Q: The target is a bacterial acetyltransferase, or possibly one domain of it: MQEIVALSRDHDRSRFDCGVPELNAFLKATARQHIEKGISRTFVLTDQERPAVISGYFTLTLCEVRVDHLPAEYAKKYPQHGLPAVRLAKLAVSKKHQGRGFGSLLLTEAIHRTVLIAEQAGLIGLFVDAKNKQAQSFYEYFGFIPLSNQTLQLFLPFATLEKLNKK

The starting binder is a nanobody, numbered sequentially rather than by an antibody scheme: EVQLVESGGGLVQPGGSLRLSCAASGFILKYFVMSWVRQAPGKGLEWIGRIFARDLILYNPSLKSLVTISRDNSKNTLYLQMNSLRAEDTATYYCARLDVTKDELGLIWGQGTTVTVSS

Modelled complex:
């Protein structure tokens, strides 16, 4: 059975390979340091039968976004200064486990945890930088909208986050 | 082999209700993003809603009050409940699974089931 938990010392980061060296290196060398320093939080997908094996991960951090970087429809709703938000900084699935829906599981959990943060503090949405057009299409399918046609930056507005996580 | 088989379509009177089913095989339904989509005769595709893990659902706002999407994980089956049906709800109804491959983002479709709303 699949489970998403906070990254801990009990997880084997050294064997993780998603096919993207920067994402492999972050998990191996940086993720736990950033957790300790309060910079970000990393969560891992594991199988309950092999809880040390990481099938995928995502990383959330707080960020500030400029209102003038938002699409006009959303920008007009906010004051003209930095706005609080959450960024999905990393999302990766092990090559061995790609094609099994695990990217969708991880993104849905990231959305859920963003809503939990929003219940305790104000934020306008969940932001992500897609590495390519395929990733952009993946996020758009979840309801993320691009910030512009000339960037691979997208966000999921708080109103949509709230609707997705009502259970 | 991944397969999606819709059922439950047919003729229904205006004001009636109907529940469509989408039986999935070859994959674990709850791990994937699933969609209901319809196509009225001579028209383009219209998204009804998407269901995610944790039973999160995003509905088309224009249809939200008329439909309910649900999933039974023990039967690996997706449902679409439709109420207060009108003639304009006449369409072929499809379920679809988001398919993310190395080279492209696409959808895996069922064959569809036809709903006709008529006196």
């Amino acid at each position: 059975m699949q489970e998403i938990v906070a990254l801990s010392r009990d997880h084997d980061r050294s064997r993780f390979d998603c096919g993207v060296p920067e994402l492999n290196a972050f998990l191996k060398a940086t993720a736990r340091q950033h957790i300790e320093k309060g910079i970000s939080r990393t969560f891992v997908l594991t199988d309950q039968e092999r809880p040390a094996v990481i099938s995928g991960y995502f990383t959330l951090t707080l960020c500030e976004v400029r209102v003038d970087h938002l699409p006009a429809e959303y920008a007009k709703k906010y004051p003209q200064h930095g706005l609080p938000a959450v960024r999905l900084a990393k999302l990766a699935v092990s090559k061995k486990h790609q094609g099994r829906g695990f990217g969708s599981l991880l993104l849905t959990e990231a959305i859920h945890r963003t809503v939990l943060i929003a219940e305790q503090a104000g934020l306008i949405g969940l932001f992500v930088d897609a590495k390519n057009k395929q990733a952009q299409s993946f996020y758009e399918y979840f309801g993320f909208i691009p910030l512009s046609n000339q960037t691979l930056q997208l966000f999921l507005p708080f109103a949509t986050l709230e609707k997705l996580n009502k259970k | 082999e991944v397969q999606l088989v819709e059922s439950g379509g047919g003729l229904v009177q205006p004001g009636g209700s109907l529940r469509l089913s989408c039986a999935a095989s070859g994959f674990i339904l709850k791990y994937f993003v699933m969609s209901w989509v319809r196509q009225a005769p001579g028209k383009g595709l219209e998204w009804i809603g998407r269901i995610f893990a944790r039973d999160l659902i995003l509905y088309n706002p224009s249809l939200k009050s008329l439909v309910t999407i649900s999933r039974d994980n023990s039967k690996n089956t997706l449902y679409l409940q439709m109420n207060s049906l009108r003639a304009e709800d006449t369409a072929t109804y499809y379920c679809a699974r988001l398919d993310v491959t190395k080279d492209e983002l696409g959808l895996i479709w069922g064959q569809g089931t036809t709903v006709t709303v008529s006196s």

Where does it sit?

A: On a mostly helical site formed by target residues 99 to 112 and 134 to 143, plus both ends of the chain. Every structure here, and every gain, loss or tie, is computed rather than measured.

Q: Binder Val33, in CDR1, rests against target Tyr141 and Phe142. Is Val33 to Phe an upgrade?

A: No, a large predicted downgrade. The variant cannot be placed reliably on the target, perhaps because a ring is too bulky beside those two aromatics.

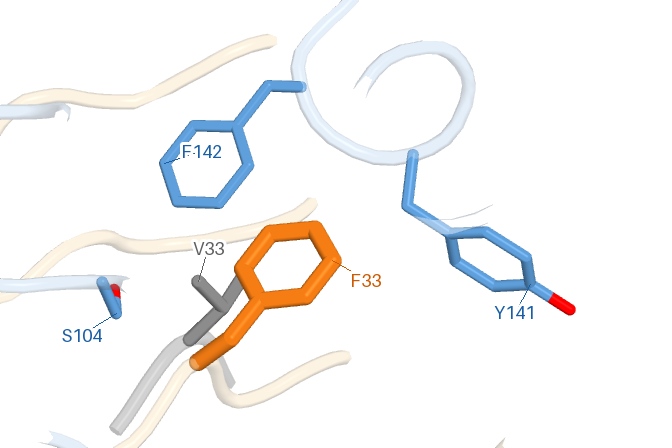
Val33 to Phe, with the old side chain gray, the new one orange, and target Ser104, Tyr141 and Phe142 blue. Only one of the repeated predictions is pictured each time, with dashes for its possible hydrogen bonds; the text follows the consensus of the predictions, so the two can differ.

Q: In CDR2, Arg54 forms a salt bridge with target Glu109, hydrogen-bonds to His112, and lies against Thr108 and His112. Does binding rise after Arg54 to Gln?

A: No, predicted binding falls steeply, and no dependable complex emerges. Shorter, neutral glutamine cannot form the salt bridge, which probably matters.

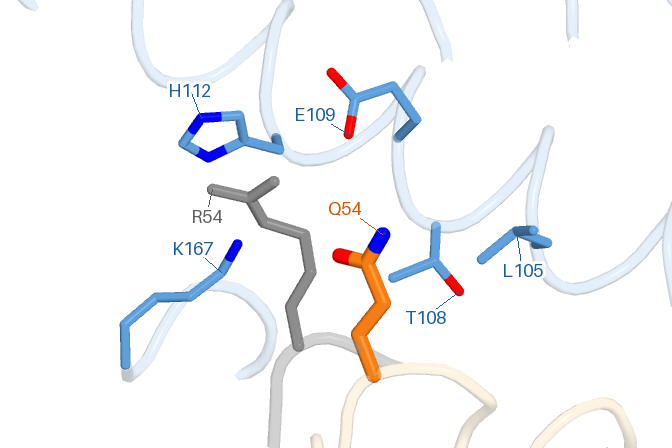
Arg54 to Gln, near target Thr108, Glu109 and His112.

Q: Lys102, in CDR3, only grazes target Gln134. What consequence does Lys102 to Gly have?

A: Essentially none for predicted binding, so it is not kept. Glycine also grazes Gln134, though binder Thr101 loses its backbone hydrogen bond to that residue. The lysine seems to contribute little.

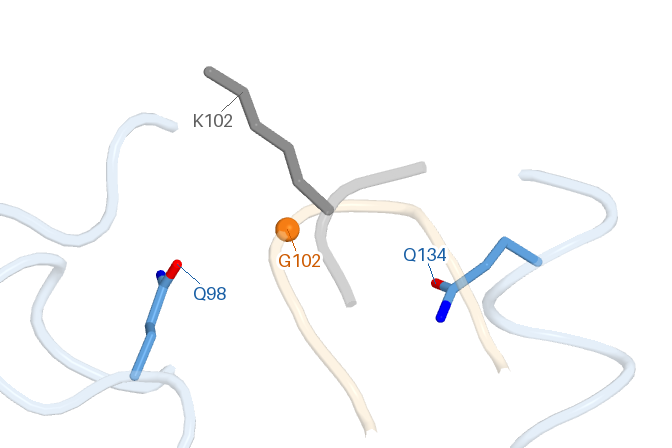
Lys102 to Gly, with target Gln98 and Gln134.

Q: CDR1's Tyr31 lies against target Gln2, Phe102 and Leu105. Which direction does affinity move with Tyr31 to Asp?

A: Sharply downward, in the prediction, with no trustworthy placement. A small, charged side chain likely suits this largely nonpolar patch poorly.

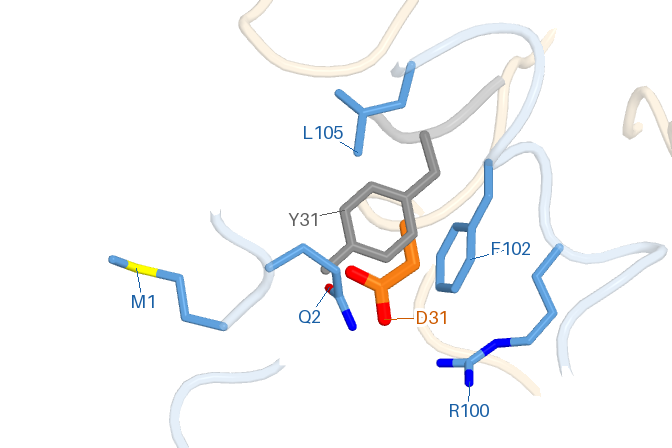
Tyr31 to Asp, with target Gln2, Phe102 and Leu105.

Q: The binder's own Leu105, in CDR3, contacts target Ser137 and Phe138. Is Leu105 to Val an upgrade?

A: Yes, a predicted upgrade, and it becomes the running best. Valine keeps both contacts and adds target Gln134. Its compact shape may let the loop settle closer to the helix.

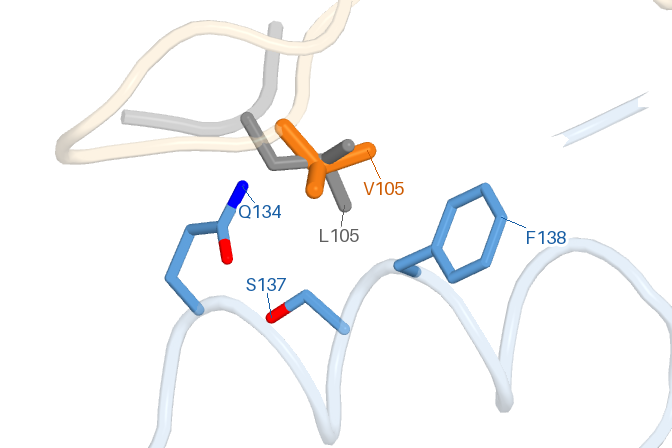
Binder Leu105 to Val, beside target Gln134, Ser137 and Phe138.

Q: CDR1's Phe32 covers target Arg100 and Gly101, while CDR3's Asp103 brushes target Gln134. Does binding rise after Phe32 to Tyr together with Asp103 to Gly?

A: No, it is predicted to fall a long way, leaving no reliable arrangement. The added hydroxyl may fit badly, or glycine may loosen CDR3, but this variant cannot separate the two.

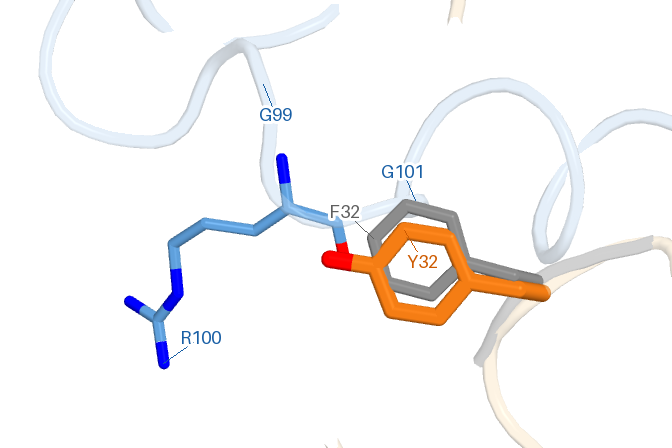
Phe32 to Tyr, with target Gly99, Arg100 and Gly101.

Q: Leu107, in CDR3, leans on target Tyr141. What does Leu107 to Trp do?

A: Modelled binding becomes much weaker. Tryptophan touches and hydrogen-bonds to Tyr141, but binder Val33 loses its contact with that tyrosine and binder Ser35 its hydrogen bond. Binder Val105 trades target Phe138 for Tyr141. The big ring apparently disrupts more than its new bond repays.

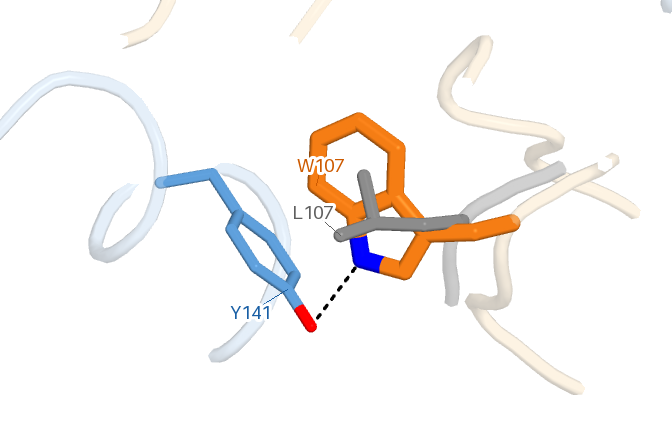
Leu107 to Trp, beside target Tyr141.

Q: In the running best, CDR2's Leu56 touches target Thr108. Which way does affinity move with Leu56 to Met?

A: Upward, as computed, and the mutation is carried forward. Methionine keeps Thr108 and also reaches target Ile111, His112 and Leu164. A longer, flexible chain probably follows this surface better than a branched one.

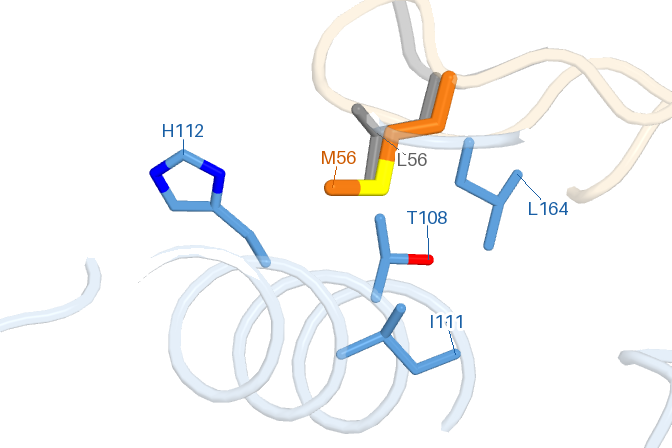
Leu56 to Met, among target Thr108, Ile111, His112 and Leu164.

Q: Its neighbour Ile57 hardly reaches target Leu164. Is Ile57 to Thr an upgrade?

A: No, more of a predicted sidegrade, so isoleucine stays. Threonine only skims target Lys163 and Leu164, suggesting a peripheral position.

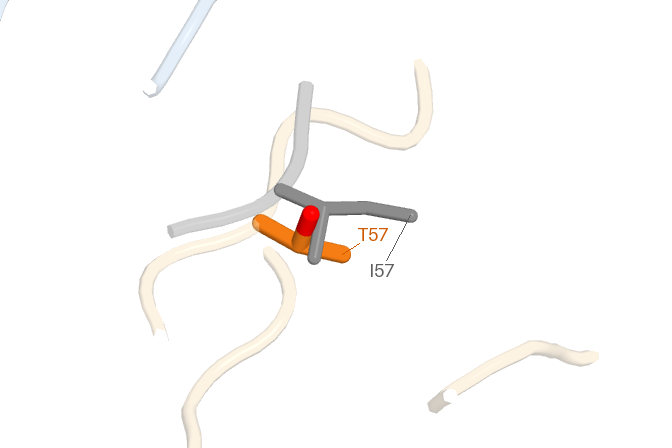
Ile57 to Thr, with no target residue close enough to draw.

Q: Binder Arg54 pairs with target Glu109 and both touches and hydrogen-bonds to His112. In CDR3, Thr101's backbone hydrogen-bonds to target Gln134. Does binding rise after Arg54 to Leu plus Thr101 to Gln?

A: No, predicted binding falls. Glutamine keeps the backbone bond, while leucine contacts target Thr108 and His112 without either of arginine's polar interactions. Their loss is the likelier cause, given Arg54 to Gln, although the two mutations are not separated here.

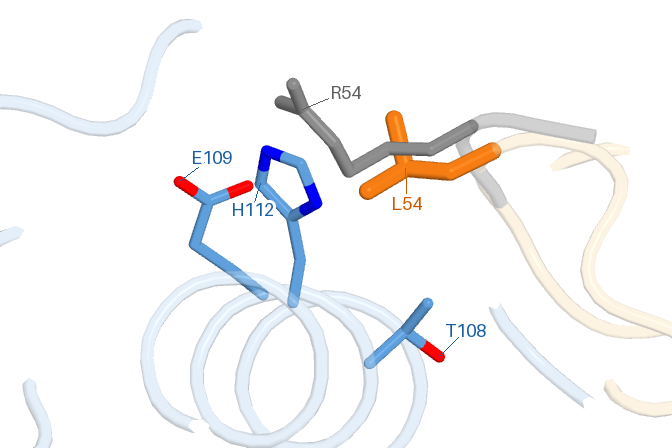
Arg54 to Leu, with target Thr108, Glu109 and His112.

Q: Back at binder Ile57, with its faint contact to target Leu164, what follows from Ile57 to Val?

A: Computed binding is about unchanged, and the running best stands. Like threonine, valine just brushes target Lys163 and Leu164, so polarity seems to matter little here.

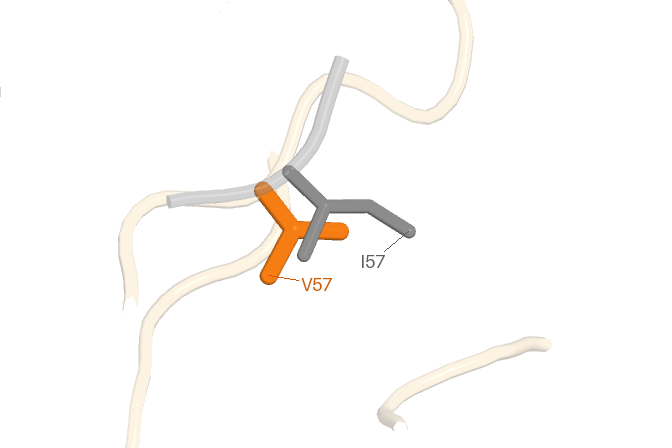
Ile57 to Val, with no target residue within drawing distance.

Q: Binder Val33 still meets target Tyr141 and Phe142. Where does affinity go with Val33 to Ile?

A: Downward, by prediction. Isoleucine keeps only Phe142. Binder Val100 and Val105 lose target Phe138, and binder Leu107 loses target Tyr141, although binder Tyr31 gains target Gly101 and Val100 gains target Gln134. Even one extra carbon seems to crowd this spot, consistent with the phenylalanine result.

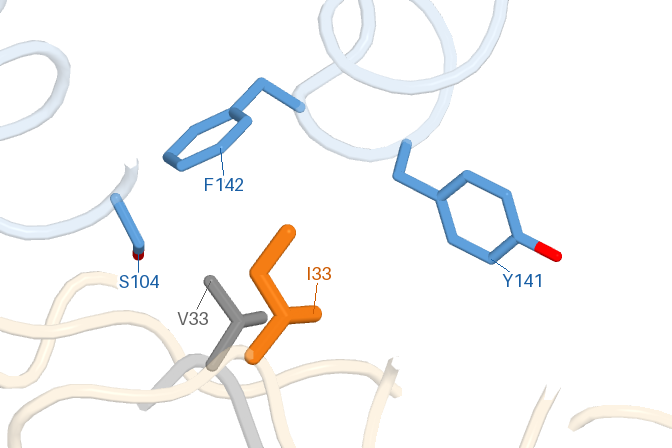
Val33 to Ile, near target Ser104, Tyr141 and Phe142.

Q: Binder Asp103 makes only glancing contact with target Gln134. Is Asp103 to Glu an upgrade?

A: No, an expected sidegrade, and it is not adopted. Glutamate has the same charge and the same marginal contact, so its extra length apparently adds nothing.

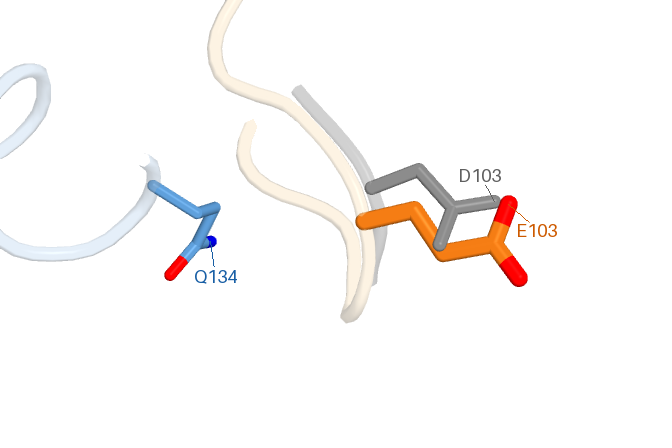
Asp103 to Glu, near target Gln134.

Q: CDR1's Lys30 skims target Met1 and Leu105, and CDR3's Leu98 presses against target Phe138 and Tyr141. Does binding rise after Lys30 to Arg with Leu98 to Val?

A: Yes, it is predicted to rise, and both join the running best. Arginine skims the same residues, while valine keeps only Tyr141. These contacts do not explain the gain, and neither mutation can be credited alone.

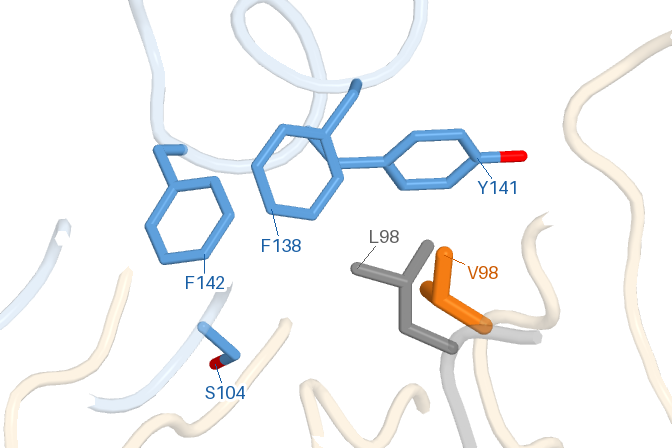
Leu98 to Val, with target Ser104, Phe138, Tyr141 and Phe142.

Q: Binder Leu107 remains against target Tyr141. What consequence does Leu107 to Tyr have?

A: Predicted binding becomes weaker. The new tyrosine still touches Tyr141, so the contacts offer no explanation. Taken with tryptophan, it suggests that leucine fits here better than a large aromatic.

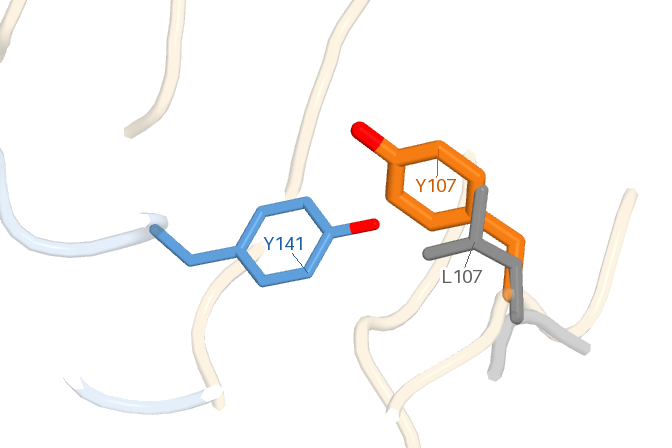
Leu107 to Tyr, next to target Tyr141.

Q: Binder Tyr31 still covers target Gln2, Phe102 and Leu105. Which direction does affinity move with Tyr31 to Thr?

A: Downward, as modelled. Threonine keeps target Leu105 and hydrogen-bonds to the backbone of target Arg100, but loses Gln2 and Phe102. As with aspartate, a small side chain probably cannot replace the ring's broad coverage.

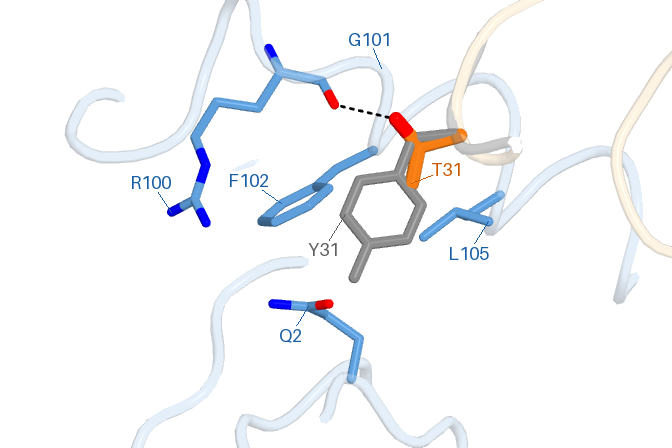
Tyr31 to Thr, with target Gln2, Arg100, Phe102 and Leu105.

Q: Which design comes out best overall?

A: The one carrying binder mutations Lys30 to Arg, Leu56 to Met, Leu98 to Val and Leu105 to Val. It has a confidently modelled interface and is predicted to bind far better than the start: EVQLVESGGGLVQPGGSLRLSCAASGFILRYFVMSWVRQAPGKGLEWIGRIFARDMILYNPSLKSLVTISRDNSKNTLYLQMNSLRAEDTATYYCARVDVTKDEVGLIWGQGTTVTVSS

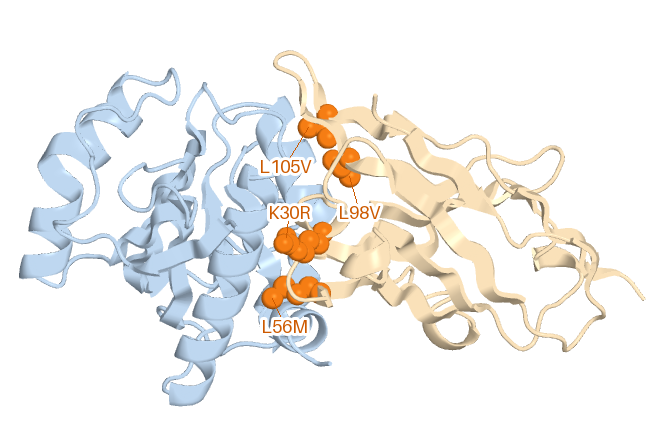
The whole final complex, with the target pale blue, the binder pale orange, and side chains that differ from the start as orange spheres.

Q: What does this target want from a binder?

A: The predictions favor modest aliphatic side chains around target Phe138, Tyr141 and Phe142: valine at binder positions 33 and 105, and leucine at 107. Binder Val98 fits that theme, but is supported only together with Arg30.

Elsewhere on the binder, they favor Tyr31's broad ring over target Phe102 and Leu105, Arg54's positive, hydrogen-bonding tip for target Glu109 and His112, and Met56's flexible nonpolar reach toward target Ile111 and Leu164. Binder Phe32 is sensible to retain, though it is never changed alone, while positions 57, 102 and 103 tolerate the single mutations tried.

They disfavor extra bulk at binder positions 33 and 107, small polar residues at 31, and loss of the charge at 54. A new hydrogen bond is not expected to pay off here if it costs close packing.